# A nanobody against a DUF3703 protein, swap by swap

How does a binder hold a surface where greasy side chains, acidic groups and exposed backbone lie side by side? Covering hydrocarbon tends to pay, but a polar group that gives up its water needs a partner in return. That was the problem posed by a patch of helices and loops on our target, a DUF3703 domain-containing protein from Alphaproteobacteria. Nothing here was measured: every structure and every outcome was computed.

The target sequence was: MGREIISAALAQEYRLHAEALQAGDIPSAWNHLERAHILAQAWLVPHIVSHGKMLAFAVAQRDWREAAGQILRLVLAPLGNLTGRLPFGNTGRSIVNAFAPMDIPPDLAVILTRGDE

The starting binder, a nanobody of 120 residues, was: QVQLVESGGALVQPGGSLRLSCAASGRTFSTLAMRWYRQAPGKEREWVAYIFPGTGQALYEDSVKGRFTISRDDARNTVYLQMNSLKPEDTAVYYCAASEPGYFGPRKYWGQGTQVTVSS

The predicted pose of the binder on its target:
Amino acid sequence: MGREIISAALAQEYRLHAEALQAGDIPSAWNHLERAHILAQAWLVPHIVSHGKMLAFAVAQRDWREAAGQILRLVLAPLGNLTGRLPFGNTGRSIVNAFAPMDIPPDLAVILTRGDE
Amino acid sequence: QVQLVESGGALVQPGGSLRLSCAASGRTFSTLAMRWYRQAPGKEREWVAYIFPGTGQALYEDSVKGRFTISRDDARNTVYLQMNSLKPEDTAVYYCAASEPGYFGPRKYWGQGTQVTVSS
Repeated sequence: MGREIISAALAQEYRLHAEALQAGDIPSAWNHLERAHILAQAWLVPHIVSHGKMLAFAVAQRDWREAAGQILRLVLAPLGNLTGRLPFGNTGRSIVNAFAPMDIPPDLAVILTRGDE
Repeated sequence: QVQLVESGGALVQPGGSLRLSCAASGRTFSTLAMRWYRQAPGKEREWVAYIFPGTGQALYEDSVKGRFTISRDDARNTVYLQMNSLKPEDTAVYYCAASEPGYFGPRKYWGQGTQVTVSS
């Protein structure tokens, strides 16, 4: 039940990412990947996928600092999900401390609450 | 694993206030998302309030907004539900629940419940 709600929200964020790319709106394209990371974090496979998509986008943008940070986060993600030490609200971007909890956008907070039922 | 024990349920007059407590034991409390839900006799369980770990961001069901406040004290491994302006419709068994991130998704834990009765 909760997994389905999260999966639907993730699919929507990835569609909006693709739409932002098509429109040339790179900030929005990143924003939707960040939102997807926040939604996916509590599930291992979706969490890894979100970092994989960030890595692919970073490489496409030739942002090698971001790409290196995403490789590190791909290594760390299984450990976070195994231990339960996940920083809720974290965008997953390299410039953000990988361990810092952050305020969750209100619309995502509602979705996460319902997905956690 | 996490064990949850609710307390503070009582009989109270309409318009009164009550504070529920939920003490957690076991794993690290600071990583848990905490939730209160309630179930009136003959009705389905309904969500009341939710509090995220980390920043302590909270959400509420519309019927309790402005009257109920969820809070957490990570030092005491306890979550609270402050209930003000109580109405007979708030009569229910109140349950505490915890959600812990896990390898294959969140793990859920539930308490036994505490009875709140609002009656004149």

Numbering runs sequentially along each chain and follows no antibody scheme. A script chose the swaps and made them on the top design so far, which we will call the running best.

## The CDR3 loop

We began with P106L, at a CDR3 proline that rested against the target's Ala42 and Trp43. As a result of the swap, predicted affinity was neither clearly gained nor lost. Leucine left those residues for the target's Asp116, so one contact may have paid for another. Proline stayed.

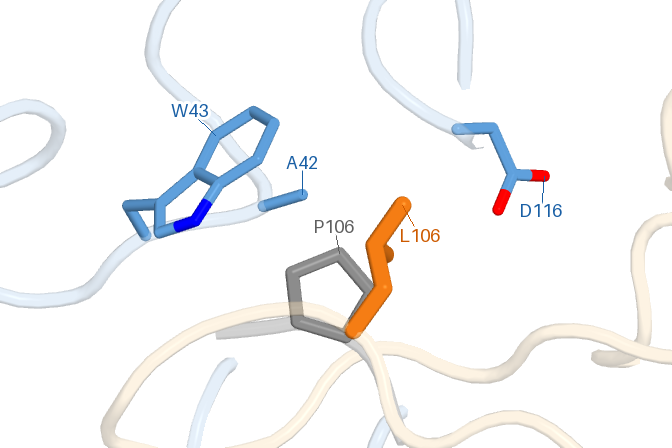
P106L is shown with the old side chain in gray, the new one in orange, and the target's Ala42, Trp43 and Asp116 in blue. Dashes in these pictures mark polar contacts in a single prediction; only those that persist from model to model count as bonds in the text.

Next came S99K, replacing a serine that hydrogen-bonded to the target's Asp116. The prediction placed it below the running best. Lysine formed a salt bridge with that aspartate, as did the binder's Arg35, but the binder's Lys108 lost its own. The added charge probably competed for an acid that already had partners.

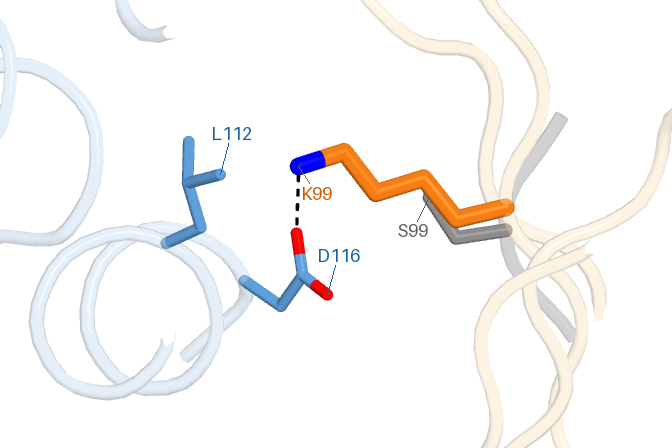
S99K is shown beside the target's Leu112 and Asp116.

G102D put an acid in place of a glycine that only grazed the target's Ala42 and Asn81. The computed effect on binding was essentially nil. Aspartate just brushed Ala42, and the binder's Pro101 let go of the target's Phe88. The new side chain seemed to have little to engage, and it was not kept.

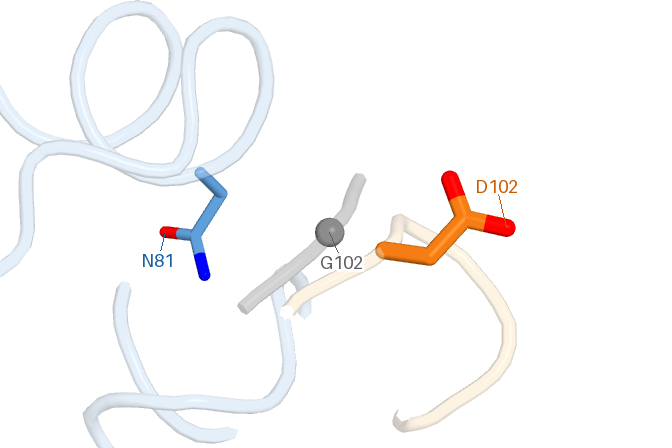
G102D appears with the target's Asn81.

P106S returned to the proline lying on the target's Ala42 and Trp43. This design's modelled affinity seemed about the same as the running best's. Serine hydrogen-bonded to the target's Asp116, while the binder's Lys108 lost a bond to the target's backbone at Glu117. It looked like another even trade, and the starting design stood.

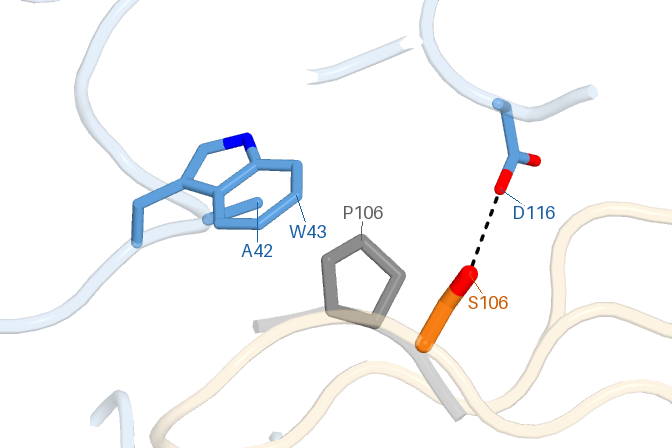
P106S is drawn among the target's Ala42, Trp43 and Asp116.

## CDR2 and the hydrophobic patch

F52V shrank a CDR2 phenylalanine whose ring lay across the target's Ile104, Ala109 and Leu112. With valine in place, the binder was predicted to underperform the running best. Valine reached only Ile104, and the binder's Tyr50 lost its hold on the target's Thr113 and Asp116. The ring probably both covered the patch and kept its neighbor seated.

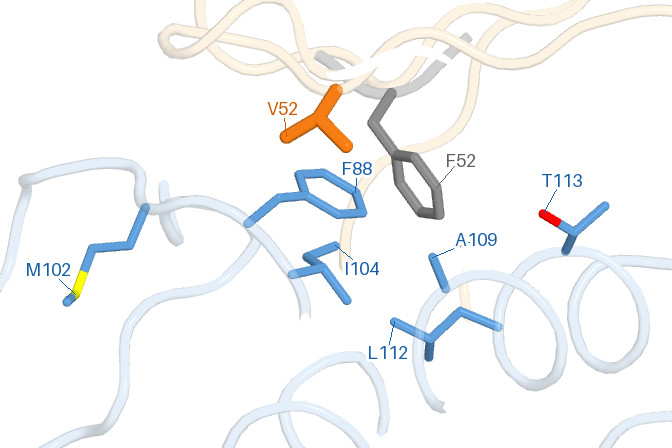
F52V is shown with target residues including Ile104, Ala109 and Leu112.

The next design combined F52Y, at that same ring, with T55I, where threonine touched the target's Met102, and G105E, at a CDR3 glycine skimming the target's Ala42 and Trp43. As a result, much predicted affinity was lost. The binder could not be placed reliably on the target, leaving no contacts to interpret and no single swap to blame.

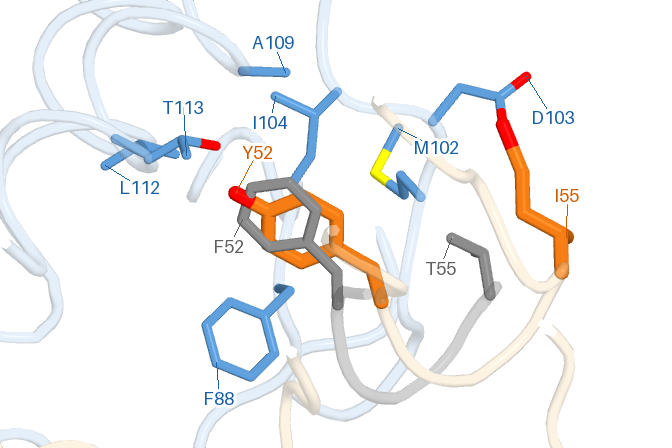
F52Y and T55I are shown near the target's Met102, Ile104, Ala109 and Leu112.

## CDR1 and CDR3, from the target's Asp116 to its Trp43

R35Q changed a CDR1 arginine that hydrogen-bonded to the backbone of the target's Asp116 and leaned on the adjacent Glu117. The calculation put it above the running best, and Gln35 was carried forward. Glutamine bonded to the Asp116 side chain, and the binder's Tyr103 switched its backbone bond from the target's Asn81 to Leu44. Why would removing a positive charge help beside an acid? Perhaps, with the binder's Lys108 already supplying one, a shorter, neutral donor fitted more comfortably.

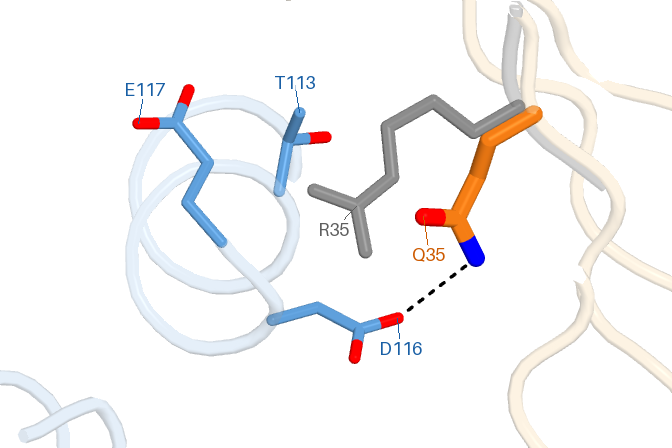
R35Q appears beside the target's Thr113, Asp116 and Glu117.

Then came T31N, Y103G and G105N together. In CDR1, Thr31 touched the target's Gly84 and Arg85; in CDR3, Tyr103 lay against the target's Leu44 and Leu82, and Gly105 hovered by its Ala42 and Trp43. The predicted net effect was negligible, and the set was left behind. Asn31 kept the same neighbors, Gly103 bonded to the target's backbone at Asn81, and Asn105 touched Trp43 and bonded to the target's Arg3. The binder's Phe104 settled onto Leu44, possibly standing in for the missing ring.

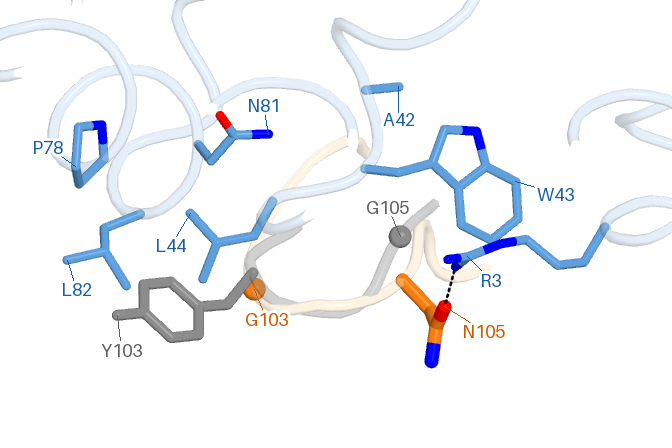
Y103G and G105N are shown with the target's Arg3, Trp43, Leu44, Asn81 and Leu82.

Another design joined T55K, G105I and K108R. The threonine touched the target's Pro101 and Met102, the glycine grazed its Ala42 and Trp43, and the lysine held its Asp116 by a salt bridge and a bond to the backbone. Modelled affinity seemed far lower than the running best's. No dependable binding arrangement emerged, so the cause remained open.

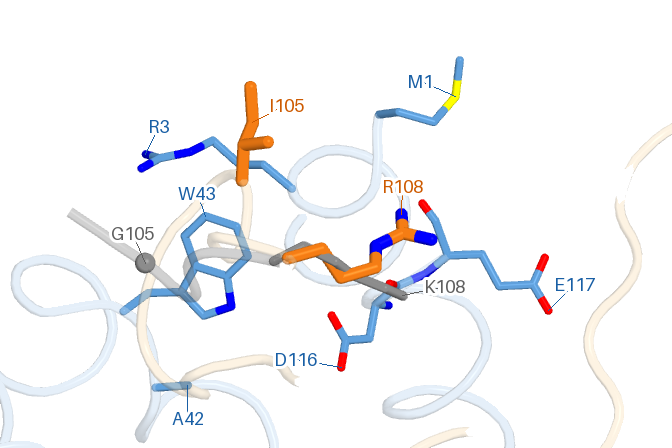
K108R and G105I, laid onto the earlier design's pose, are shown with the target's Ala42, Trp43, Asp116 and Glu117.

S99G, G102D and G105A all fell in CDR3, replacing the serine bonded to the target's Asp116 and the glycines lying lightly by its Ala42. With these in place, the binder was expected to underperform the running best by a wide margin. Again its position was too uncertain for contacts to offer an explanation.

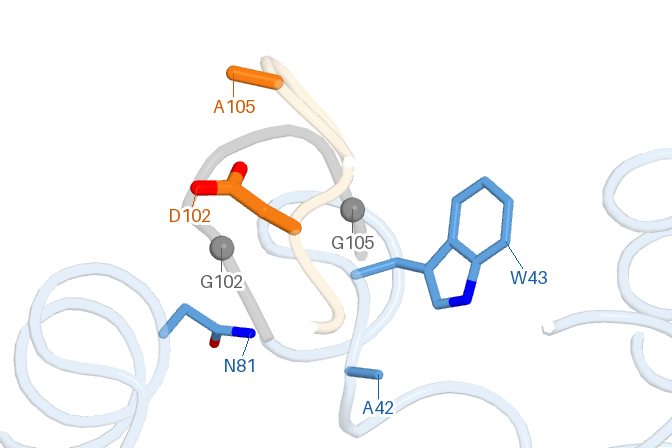
G102D and G105A are drawn with the target's Ala42, Trp43 and Asn81.

G105D came alone, at the glycine that scarcely met the target's Ala42 and Trp43. As a result, predicted affinity was lost. Aspartate gained a salt bridge to the target's Arg3 and contact with Trp43, but the backbone bond between the binder's Tyr103 and the target's Leu44 disappeared. The ion pair may not have repaid the cost of drawing a charge out of water and disturbing the loop.

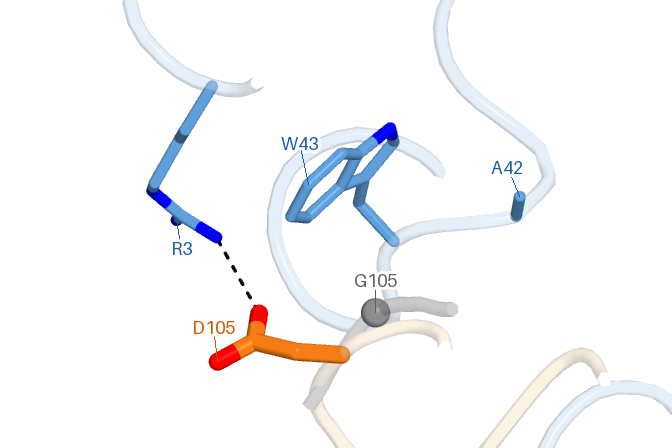
G105D is shown near the target's Arg3, Ala42 and Trp43.

S99G, now by itself, removed the hydroxyl that bonded to the target's Asp116. The prediction ranked it below the running best. Glycine hardly reached the aspartate, the binder's Lys108 lost its salt bridge, and the framework's Trp47 came off the target's Thr113. That small serine had apparently helped organize its surroundings.

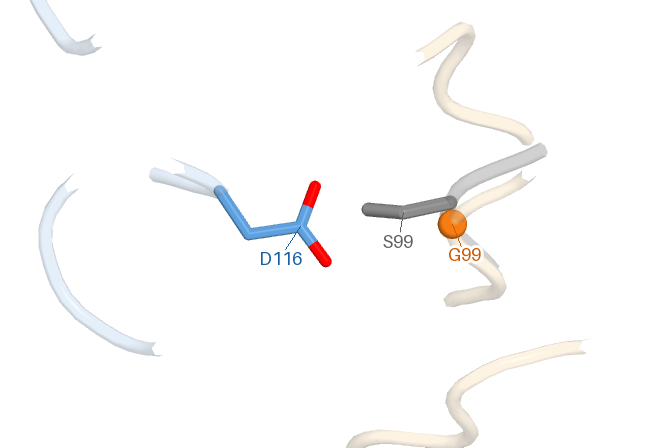
S99G appears with the target's Asp116.

## Across the target's Asn81 to Phe88 stretch and its neighbors

Y50S, P53F and S99Y redistributed the binder's aromatic rings. In CDR2, Tyr50 covered the target's Thr113 and Asp116, and Pro53 met its Phe88; both Tyr50 and Ser99 hydrogen-bonded to Asp116. The computed verdict was unfavorable. The binder shifted, with Ser50 bonding to Thr113, Phe53 finding no lasting partner, and Tyr99 lying on Phe88 and Asp116. Losing hydrogen bonds to the aspartate was a plausible cost, though the swaps could not be separated.

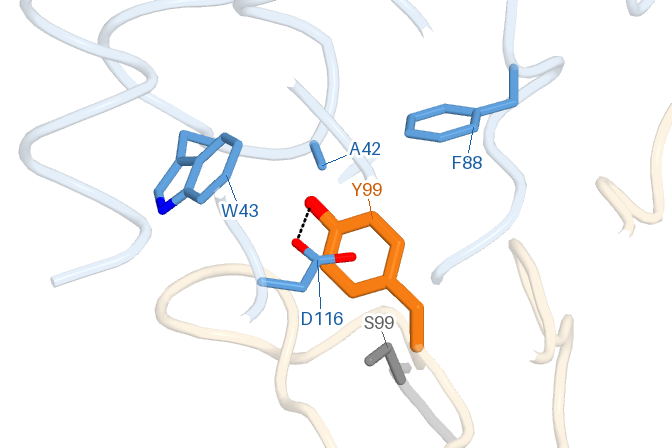
S99Y is shown among the target's Ala42, Trp43, Phe88 and Asp116.

The following design combined T31N and Y103G with F104G. The threonine touched the target's Gly84 and Arg85, the tyrosine lay on its Leu44 and Leu82, and the phenylalanine merely brushed its Trp43. Predicted affinity seemed higher, and this became the running best. Asn31 stayed on Gly84, Gly103 traded a backbone bond with Leu44 for one with the target's Asn81, and Gly104 still only grazed Trp43. The contacts did not explain the gain. A less bulky loop may have settled more easily, but the earlier design with T31N and Y103G also carried G105N, so F104G was never isolated.

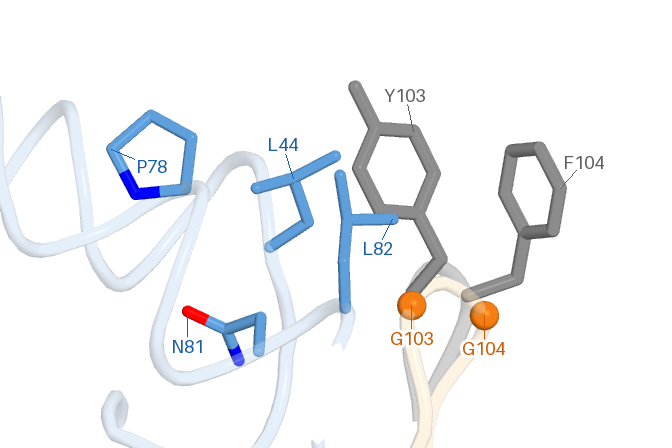
Y103G and F104G are drawn with the target's Leu44, Pro78, Asn81 and Leu82.

On that base came N31F, Y50K and S99T. The asparagine touched the target's Gly84, while the tyrosine and serine each hydrogen-bonded to its Asp116. With these swaps, the modelled binder appeared to fall far short of the running best. Phe31 spread over the target's Arg85, Leu86 and Pro87, Lys50 formed a salt bridge with Asp116, and Thr99 touched that acid without bonding to it. One could suspect the extra charge again, although any of the swaps might have contributed.

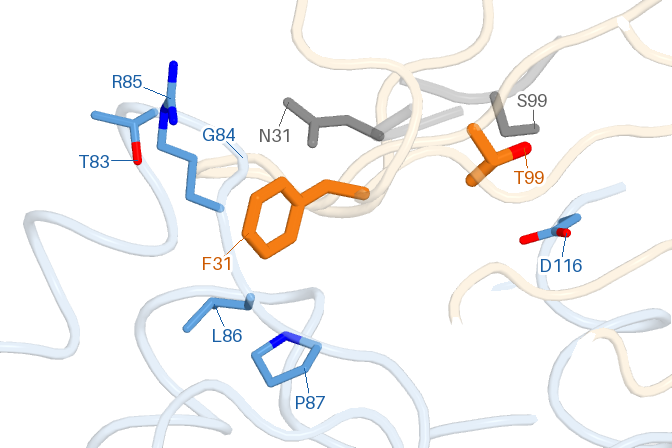
N31F and S99T are shown with the target's Thr83 through Pro87 and Asp116.

G54S, S99L and G104F altered a CDR2 glycine just reaching the target's Pro101, the serine bonded to its Asp116, and a CDR3 glycine just reaching its Trp43. As a result, predicted affinity dropped sharply. The binder moved: Ser54 met the target's Pro101, Leu99 its Phe88 and Asp116, and Phe104 its Leu44, Leu82 and Ala42 backbone. Meanwhile Asp116 lost its hydrogen bonds from binder positions 35, 50 and 99. The new packing probably could not compensate for covering a carboxylate while removing its partners.

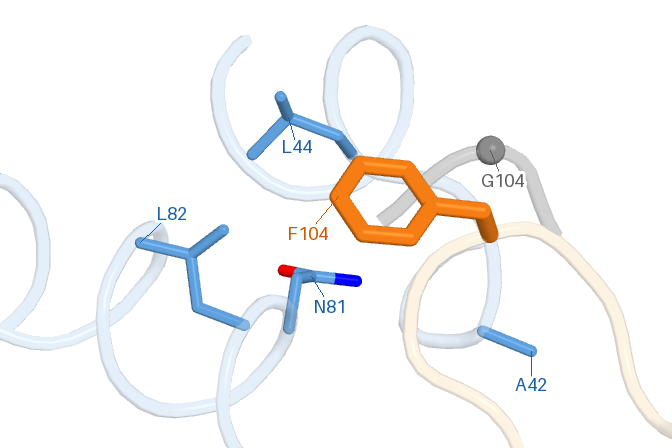
G104F appears beside the target's Ala42, Leu44, Asn81 and Leu82.

## The base and tip of CDR3

Next were A58T, S99T and G105N. Ala58 in CDR2 had no persistent target contact, Ser99 bonded to the target's Asp116, and Gly105 skimmed its Ala42 and Trp43. The calculation placed this design above the running best, and all its swaps were kept.

Thr58 still made no lasting contact. Thr99 both bonded to Asp116 and pressed against it, while Asn105 rested on Trp43 and bonded to the target's backbone at Leu44. New backbone-to-backbone bonds joined the binder's Gly103 to the target's Leu82, and its Gly104 to the target's Leu44 and Asn81, though the binder's Pro101 left the target's Leu86. A better-knit loop and a retained hydroxyl were likely reasons, but the credit belonged to the set.

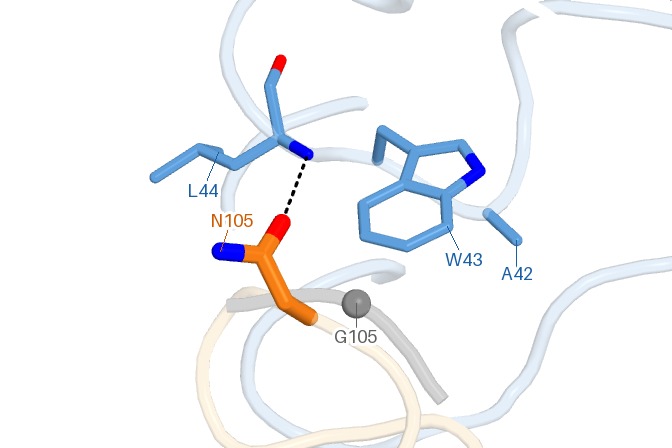
G105N is shown with the target's Ala42, Trp43 and Leu44.

T99N then put an amide in place of the threonine that touched and bonded to the target's Asp116. The predicted effect was strongly unfavorable. Asparagine still touched the aspartate but bonded to its backbone instead, and the binder lost both Gln35's hydrogen bond and Lys108's salt bridge. Polarity alone seemed insufficient: the donor probably needed the short reach of serine or threonine.

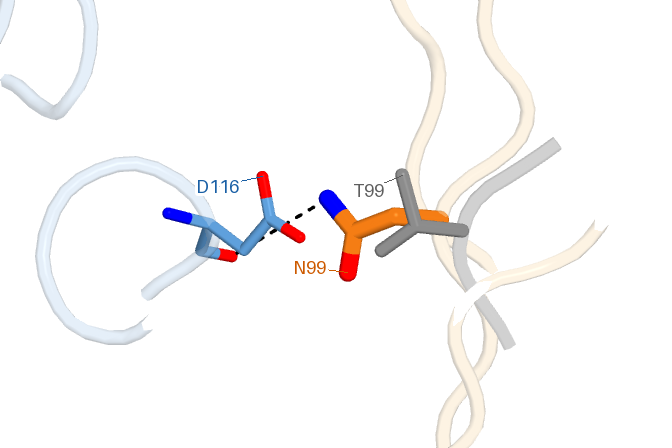
T99N is drawn beside the target's Asp116.

## The whole interface

The overall best was therefore the design carrying T31N, R35Q, A58T, S99T, Y103G, F104G and G105N. It was predicted to bind far better than the start, and its interface was modelled with confidence.

Its sequence was: QVQLVESGGALVQPGGSLRLSCAASGRTFSNLAMQWYRQAPGKEREWVAYIFPGTGQTLYEDSVKGRFTISRDDARNTVYLQMNSLKPEDTAVYYCAATEPGGGNPRKYWGQGTQVTVSS

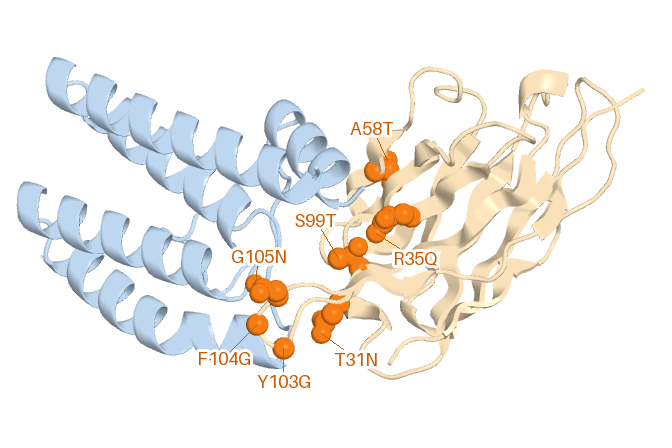
The final complex is shown with the target in pale blue, the binder in pale orange, and side chains that differ from the start as orange spheres.

So what did this target want? Above all, the predictions favored well-placed partners for its Asp116: neutral donors at the binder's Gln35 and Tyr50, a small hydroxyl-bearing residue at 99, and a salt bridge from Lys108. Lysine, glycine or asparagine at 99 each cost that bridge and lowered predicted affinity. Designs with a bulky residue there, or without Tyr50, also fared poorly, though they carried other swaps.

For the target's Ile104, Ala109 and Leu112, the predictions favored the broad ring of the binder's Phe52 over a small valine. Around it, the binder's Trp47, Pro53, Thr55 and Leu59 supplied packing, and Gln57 bonded to the target's backbone.

Near the target's Leu44, Asn81 and Leu82, they favored a slim CDR3 tip bonding through its backbone, with glycines at 103 and 104 and a neutral asparagine at 105, all reached in combinations. Binder positions 102 and 106 tolerated the single swaps tried. What the predictions counseled against was aspartate at 105, less coverage of the hydrophobic patch, and extra positive charge or bulk that displaced the partners of the target's Asp116.